# Mutating a nanobody against a Sinorhizobium HTH protein

The target is an HTH psq-type domain-containing protein from Sinorhizobium.

Target sequence: MPMPNDVAEIASMIRRLEETGMSRKAIAEGANVGASAITRIMLGDAKSPSFRVVNSIKRFYGETFPNADPPQQRFAPGCAPRAGR

Starting nanobody: EVQLVESGGGLVQPGGSLRLSCAASGFSFGVFWMSWVRQAPGKGLEWVATINDDGDRKDYVDSVKGRFTISRDNAKKSLYLQMNSLRAEDTAVYYCAKTVREGDILELYYRGQGTLVTVSS

Predicted starting complex, target first:
């Protein structure tokens, strides 16, 4: 059974995913969990989500932010040489 | 495992057109923002265009605006770049890229092996 700190951890992961521009619907689809499960976690209503839900969210988070595969390149708006500004 | 395979490159005269394709597999293609980046001979990578998950938001580097169109087909897990009015400075290897936006930064995590576009008389 996942512990309460697991819920706080996956809520933080969901928040970071949202900051990339993903909707909660897209996060639910990517993690293959129900959209209501995402909503309940973010509202604090999900006290003990299943191991399957927790692991699915962690897998999708790792798919988005792979720790073992750091980004090859970073770009900033208006910093690209040909875009100028 | 993330796989991105670009195709459609070739030799074209200035003013010509090409359509690049990218076949994606091994990740949740339909929920990610996708990008095209390019590398001219002897230069670093340059960001070209980005498209959001459902295709209703598209951004381009200024030098290609009005000439290039990024698009996607999520059912086919495919990304496209329509390139019109090609110029010599568009000569590059073009890469399909899985990217993640955080704040003002676009981070490139994976790209394919690329497809060469040569614009020359």
């Amino acid at each position: 059974m996942p512990m309460p700190n697991d819920v706080a951890e996956i809520a933080s992961m969901i928040r970071r995913l949202e900051e990339t521009g993903m909707s909660r619907k897209a996060i639910a689809e990517g993690a293959n969990v129900g959209a209501s499960a995402i909503t309940r976690i973010m509202l604090g209503d999900a006290k003990s989500p299943s191991f399957r839900v927790v692991n699915s969210i962690k897998r999708f988070y790792g798919e988005t932010f792979p720790n073992a595969d750091p980004p090859q390149q970073r770009f900033a708006p208006g910093c690209a040489p040909r875009a100028g500004r | 495992e993330v796989q991105l395979v670009e195709s459609g490159g070739g030799l074209v005269q200035p003013g010509g057109s090409l359509r690049l394709s990218c076949a994606a597999s091994g990740f949740s293609f339909g929920v990610f923002w996708m990008s095209w980046v390019r590398q001219a001979p002897g230069k670093g990578l340059e960001w070209v265009a980005t498209i959001n998950d459902d295709g209703d938001r598209k951004d381009y580097v200024d030098s290609v605006k009005g000439r290039f169109t990024i698009s996607r087909d999520n059912a086919k897990k495919s990304l496209y770049l329509q390139m019109n009015s090609l110029r010599a400075e568009d000569t590059a290897v073009y890469y399909c890229a899985k990217t993640v936006r955080e704040g003002d930064i676009l981070e490139l995590y994976y790209r394919g092996q690329g497809t060469l576009v040569t614009v020359s008389s």

All structures and outcomes described here are computed predictions, and none has been measured.

## 1. F32→Q

The mutation F32→Q, in the binder's CDR1 (numbered sequentially along the chain), ranks better than the start and gives the working design. Phenylalanine lies against target M22, F60, E63 and T64, whereas glutamine hydrogen-bonds to E63 and T64. Binder F27 also gains contact with target E63, and binder K98 bonds to the backbone of target T64. This helical patch appears to reward a polar partner.

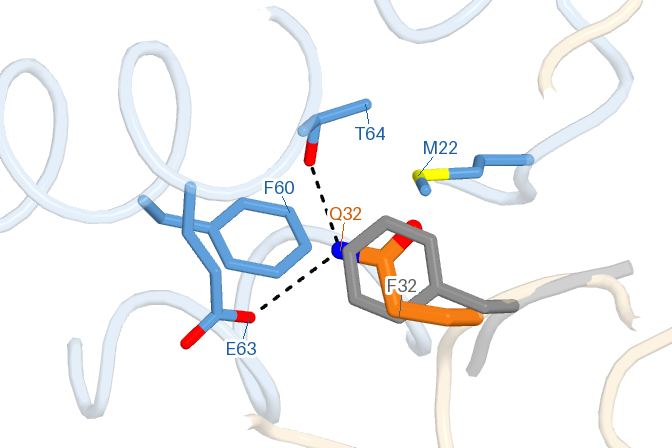
F32→Q beside target M22, F60, E63 and T64, with the old side chain gray, the new one orange and target residues blue. In every panel, a dashed line is a polar contact in that particular model; the description keeps to bonds found in a majority of the models.

## 2. W33→R

W33→R also ranks better and is carried forward. The CDR1 tryptophan rests on target G21, while arginine donates hydrogen bonds to the backbone of target T20 and R85. Its long reach may account for the gain, which comes although binder Q32 loses its bond to target E63.

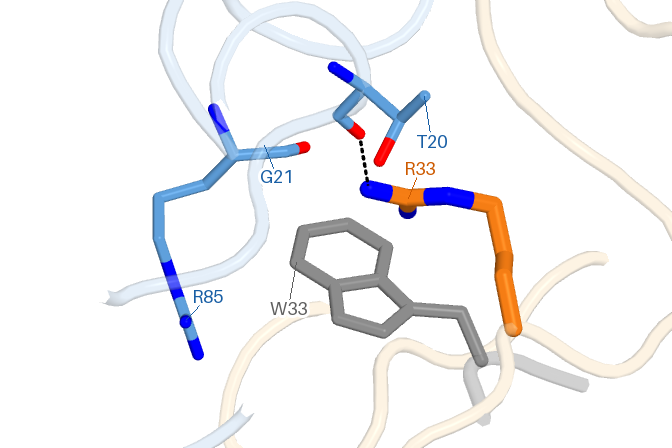
W33→R with target T20, G21 and R85.

## 3. Q32→H + D53→G

Q32→H + D53→G ranks better and becomes the working design. Histidine offers both a ring and polar nitrogens, lying against target F60, E63 and T64 and restoring the bond to E63. In CDR2, glycine gives up the aspartate's salt bridge with target R85, while binder R33 loses its bond to target T20. Neither mutation can be credited alone.

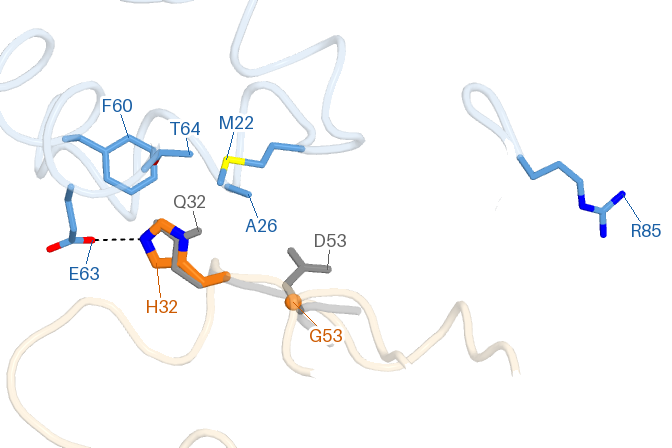
Q32→H + D53→G with target residues including F60, E63, T64 and R85.

## 4. F27→R

With F27→R the design ranks far worse, and the mutation is dropped. The CDR1 phenylalanine touches target E63, but the mutant cannot be placed reliably on the target, leaving no new contacts to compare.

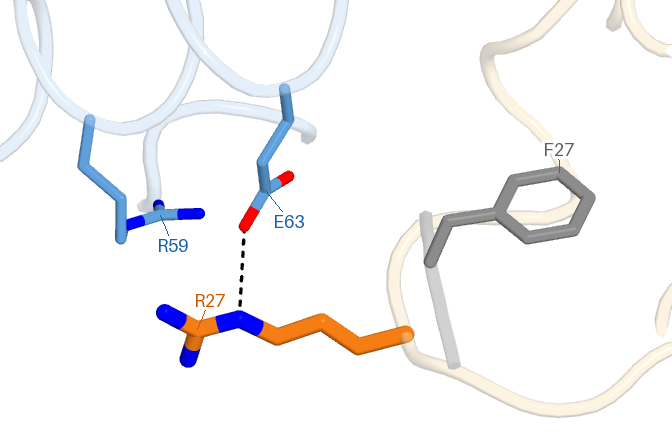
F27→R near target R59 and E63.

## 5. L106→I

L106→I ranks worse, so leucine stays. Both residues pair this part of the CDR3 backbone with that of target F75, but isoleucine's side chain meets target P77 instead of F75. Branching closer to the backbone may prevent the fit that leucine achieves.

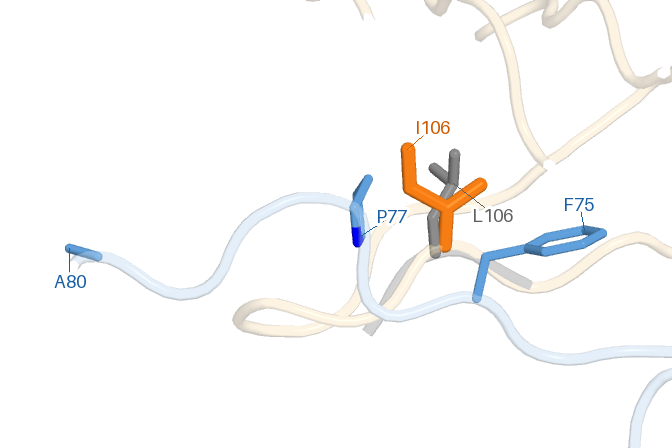
L106→I with target F75, P77 and A80.

## 6. S28→T + R33→W

The double mutant S28→T + R33→W ranks far worse and is discarded. In CDR1, threonine keeps serine's hydrogen bonds to target E63 and adds contact with G30. Arginine by now only grazes target T20 and P81, whereas tryptophan bonds to the T20 backbone and rests against P81. These local gains do not explain the decline, although elsewhere binder D104 leaves target P77 and binder R111 loses its bond to target Q72.

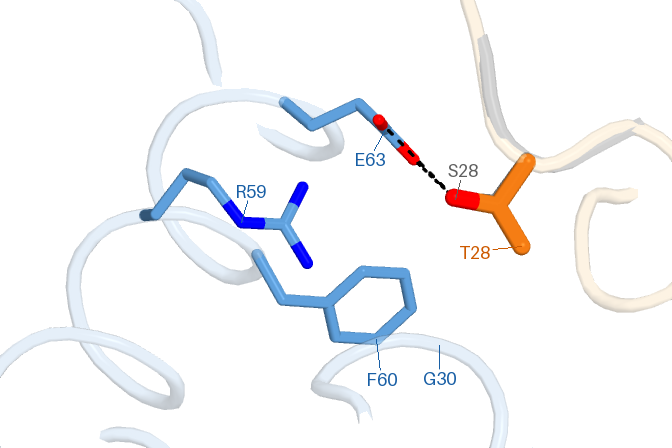
S28→T beside target G30, R59, F60 and E63.

## 7. E102→W

E102→W ranks far worse than the working design. The CDR3 glutamate forms a salt bridge with target R16 and touches F65. Tryptophan spreads over target R16, E19, T20 and F65, but the broader contact apparently cannot replace the charge pair. Glutamate is retained.

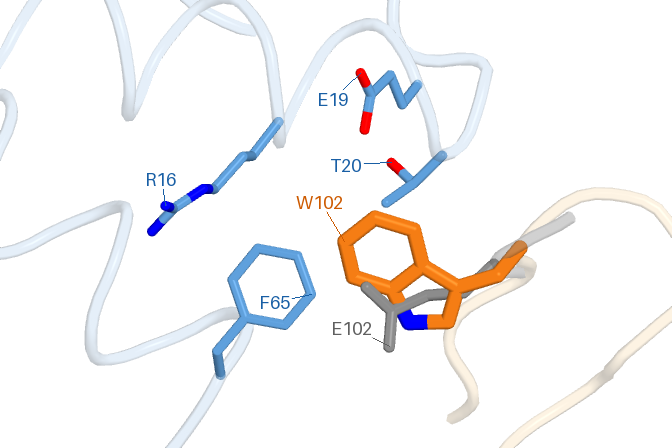
E102→W among target R16, E19, T20 and F65.

## 8. K98→F

K98→F is rejected, ranking far worse. At the base of CDR3, lysine donates a hydrogen bond to the backbone of target E63. Phenylalanine's side chain cannot do so, a plausible cause, although the mutant yields no dependable complex to inspect.

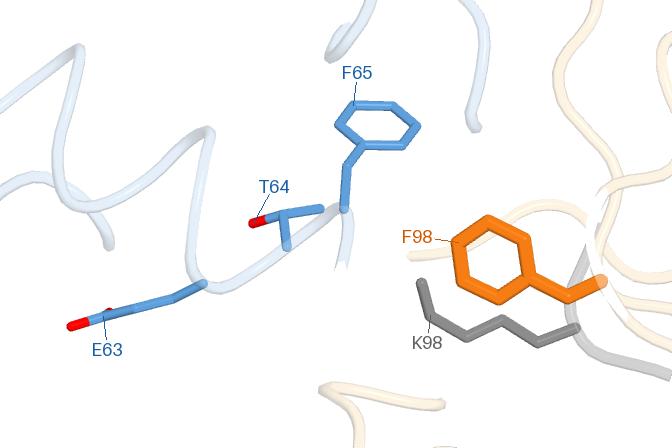
K98→F with target E63, T64 and F65.

## 9. F27→G

The F27→G mutant ranks far worse and is set aside. Glycine removes the ring that meets target E63 and may loosen CDR1, but how this mutant would sit on the target is uncertain.

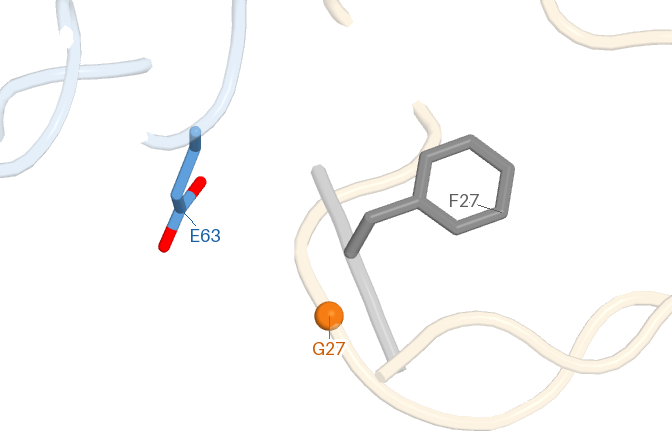
F27→G beside target E63.

## 10. F27→N

F27→N likewise ranks far worse, leaving the working design unchanged. Again there is no trustworthy placement. A small polar amide seems a poor substitute for the ring, whether against target E63 or in supporting the binder's own loop.

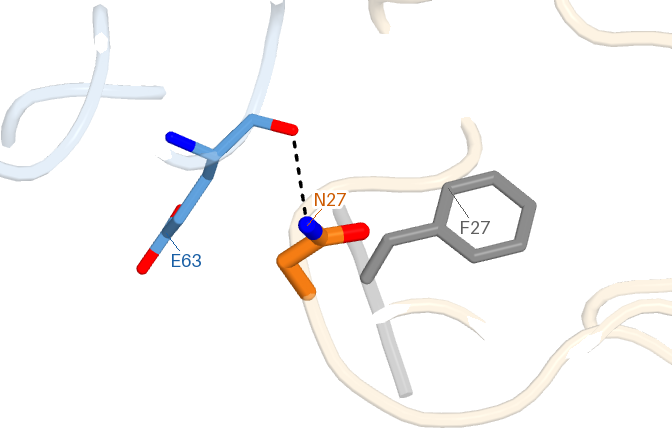
F27→N near target E63.

## 11. R33→K + Y110→F

Together, R33→K + Y110→F rank far worse and are not kept. Lysine only brushes target T20, much as arginine does, and no longer reaches P81. In CDR3, phenylalanine stays against target P66 but loses tyrosine's contact and hydrogen bond with D69. The missing hydroxyl is a likely contributor, though the pair does not isolate it.

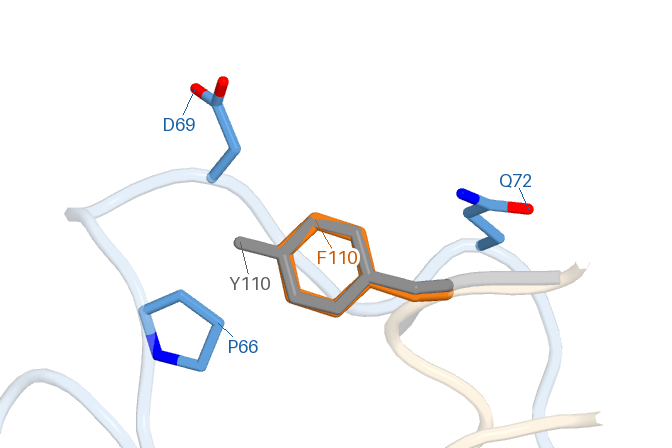
Y110→F with target P66, D69 and Q72.

## 12. S28→Y + G103→I

S28→Y + G103→I ranks worse and is dropped. Tyrosine reaches target E29 and G30 and keeps the backbone hydrogen bond to E63, but forfeits serine's side-chain bond. Binder position 103, in CDR3, has no lasting target contact before or after. Either the lost bond or a less flexible CDR3 could be responsible.

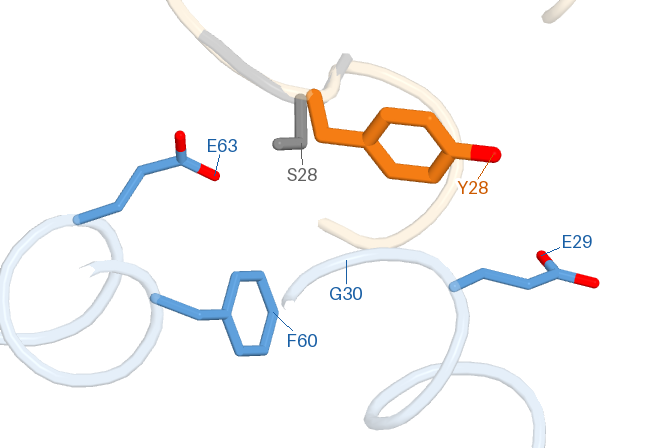
S28→Y beside target E29, G30, F60 and E63.

## 13. S28→N

The single mutation S28→N ranks far worse, so serine remains. The backbone bond to target E63 survives, but the side-chain bond disappears, and binder Y110 fits less closely against target D69. Asparagine can donate hydrogen bonds, so the geometry of a short hydroxyl side chain probably matters more here than polarity alone.

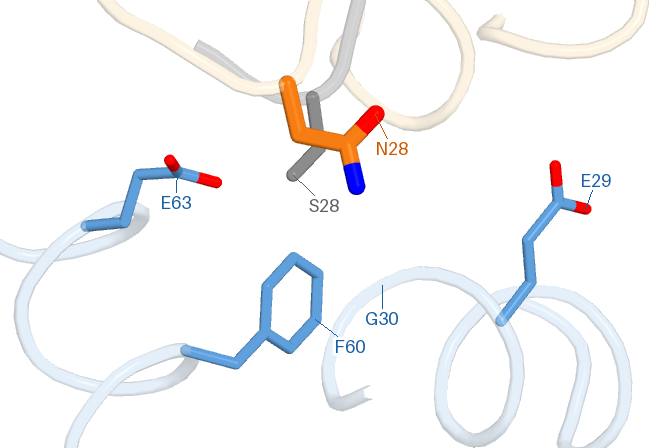
S28→N with target E29, G30, F60 and E63.

## 14. H32→F

The reversion H32→F ranks worse, and histidine stays. Phenylalanine regains target M22 and still covers F60, E63 and T64, but its ring offers no hydrogen bond to E63. Binder F27 also loses contact with that glutamate. As with mutant 1, the comparison suggests that position 32 benefits from hydrogen bonding.

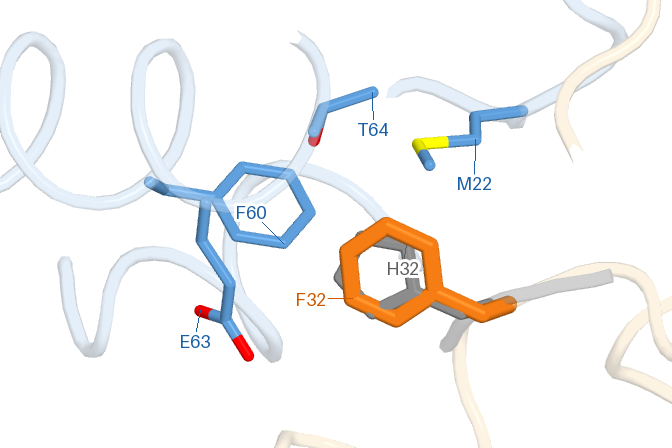
H32→F among target M22, F60, E63 and T64.

## 15. E102→D + I105→L

E102→D + I105→L ranks worse and is not adopted. The shorter aspartate preserves the salt bridge with target R16 but no longer reaches F65. Nearby in CDR3, leucine meets target A76 in place of isoleucine's R74 and P77. Each mutation conserves chemistry while changing shape, and either could weaken the modelled fit.

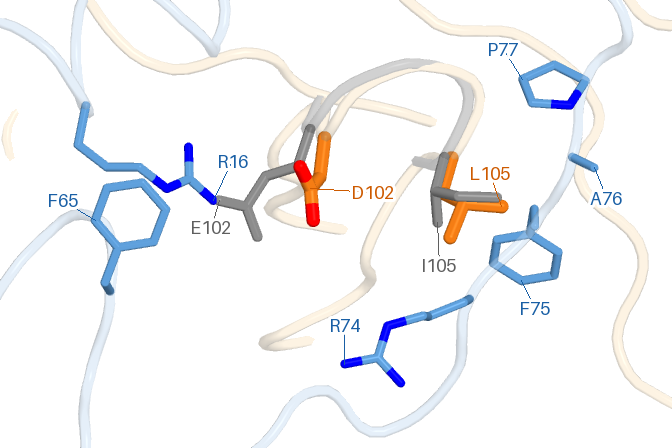
E102→D + I105→L with target residues including R16, F65, R74, A76 and P77.

## 16. S28→T + D104→R

S28→T + D104→R ranks about level with the working design, which is retained. Threonine again preserves the bonds to target E63. In CDR3, aspartate's contact with target P77 gives way to an arginine that skims F75, A76 and P77. Unless the mutations offset each other, both are tolerated, which points to R33→W as the likelier problem in mutant 6.

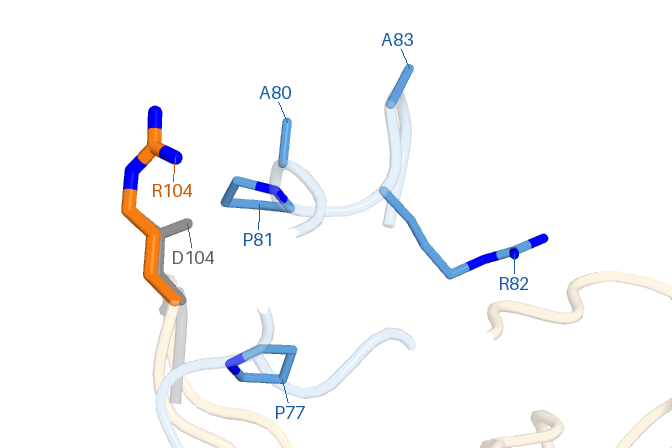
D104→R near target P77, A80, P81, R82 and A83.

## 17. V31→T + D104→N

V31→T + D104→N ranks far worse and is discarded. The CDR1 valine sits against target A26, G30 and F60; threonine loses A26 and brings a hydroxyl to this nonpolar patch. Asparagine makes only glancing contact with target F75, P77 and A80. Since position 104 appears to tolerate arginine, V31→T is the stronger suspect, though it is not tested alone.

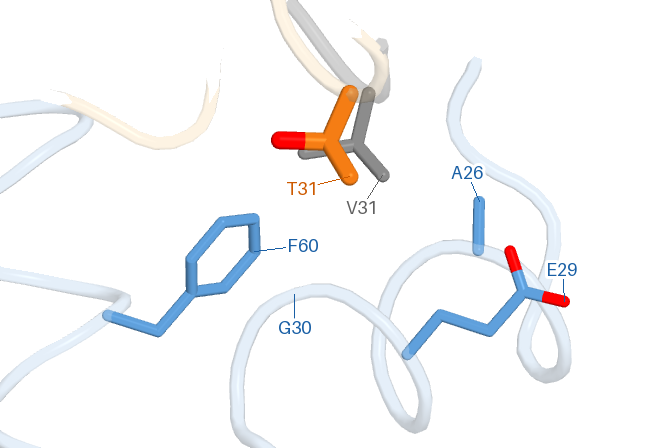
V31→T beside target A26, E29, G30 and F60.

## 18. F27→P

F27→P ranks far worse, and phenylalanine is kept. Proline removes the aromatic ring beside target E63 and constrains the backbone, and no reliable complex emerges. Arginine, glycine and asparagine fare the same way, suggesting that the ring helps shape CDR1, a role its modest target contact would not reveal.

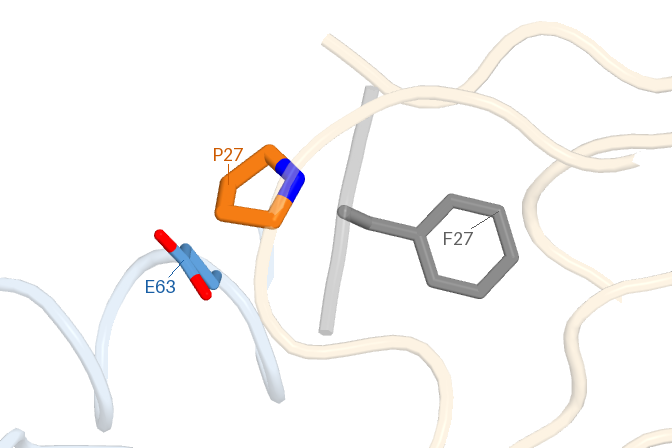
F27→P with target E63.

## The final design

The best design is mutant 3, which ranks far better than the start and has a confidently predicted interface. Relative to the start, it carries F32→H + W33→R + D53→G.

Final sequence: EVQLVESGGGLVQPGGSLRLSCAASGFSFGVHRMSWVRQAPGKGLEWVATINGDGDRKDYVDSVKGRFTISRDNAKKSLYLQMNSLRAEDTAVYYCAKTVREGDILELYYRGQGTLVTVSS

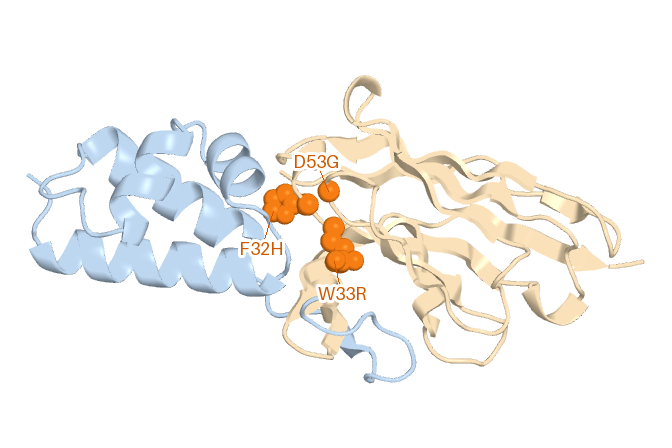
The final complex, with the target pale blue, the binder pale orange and side chains that differ from the start as orange spheres.

## What this target wants from a binder

The predictions favor hydrogen-bond donors around target E63: a small hydroxyl side chain at binder position 28, a polar ring such as histidine at 32, and lysine at 98 to reach the target backbone. Beside these, they favor keeping the binder's aromatic F27 and probably its nonpolar V31. Arginine is preferred over tryptophan at binder position 33, although its faint final contacts do not explain why.

In CDR3, the favored design uses glutamate at 102 to reach both target R16 and F65, leucine at 106 to lie against target F75, and tyrosine at 110 to bond with target D69. Binder L106 and L108 pair their backbones with the target strand from Q72 to F75. Binder E107 forms a salt bridge with target R74, and framework V37, L45 and W47 gather around target F75, though no mutant probes these supporting positions.

The predictions disfavor replacing binder F27, removing the donors around target E63, and trading a hydrogen bond or salt bridge for a bulkier ring. Even a change in branching, as at binder position 106, can make a design rank worse.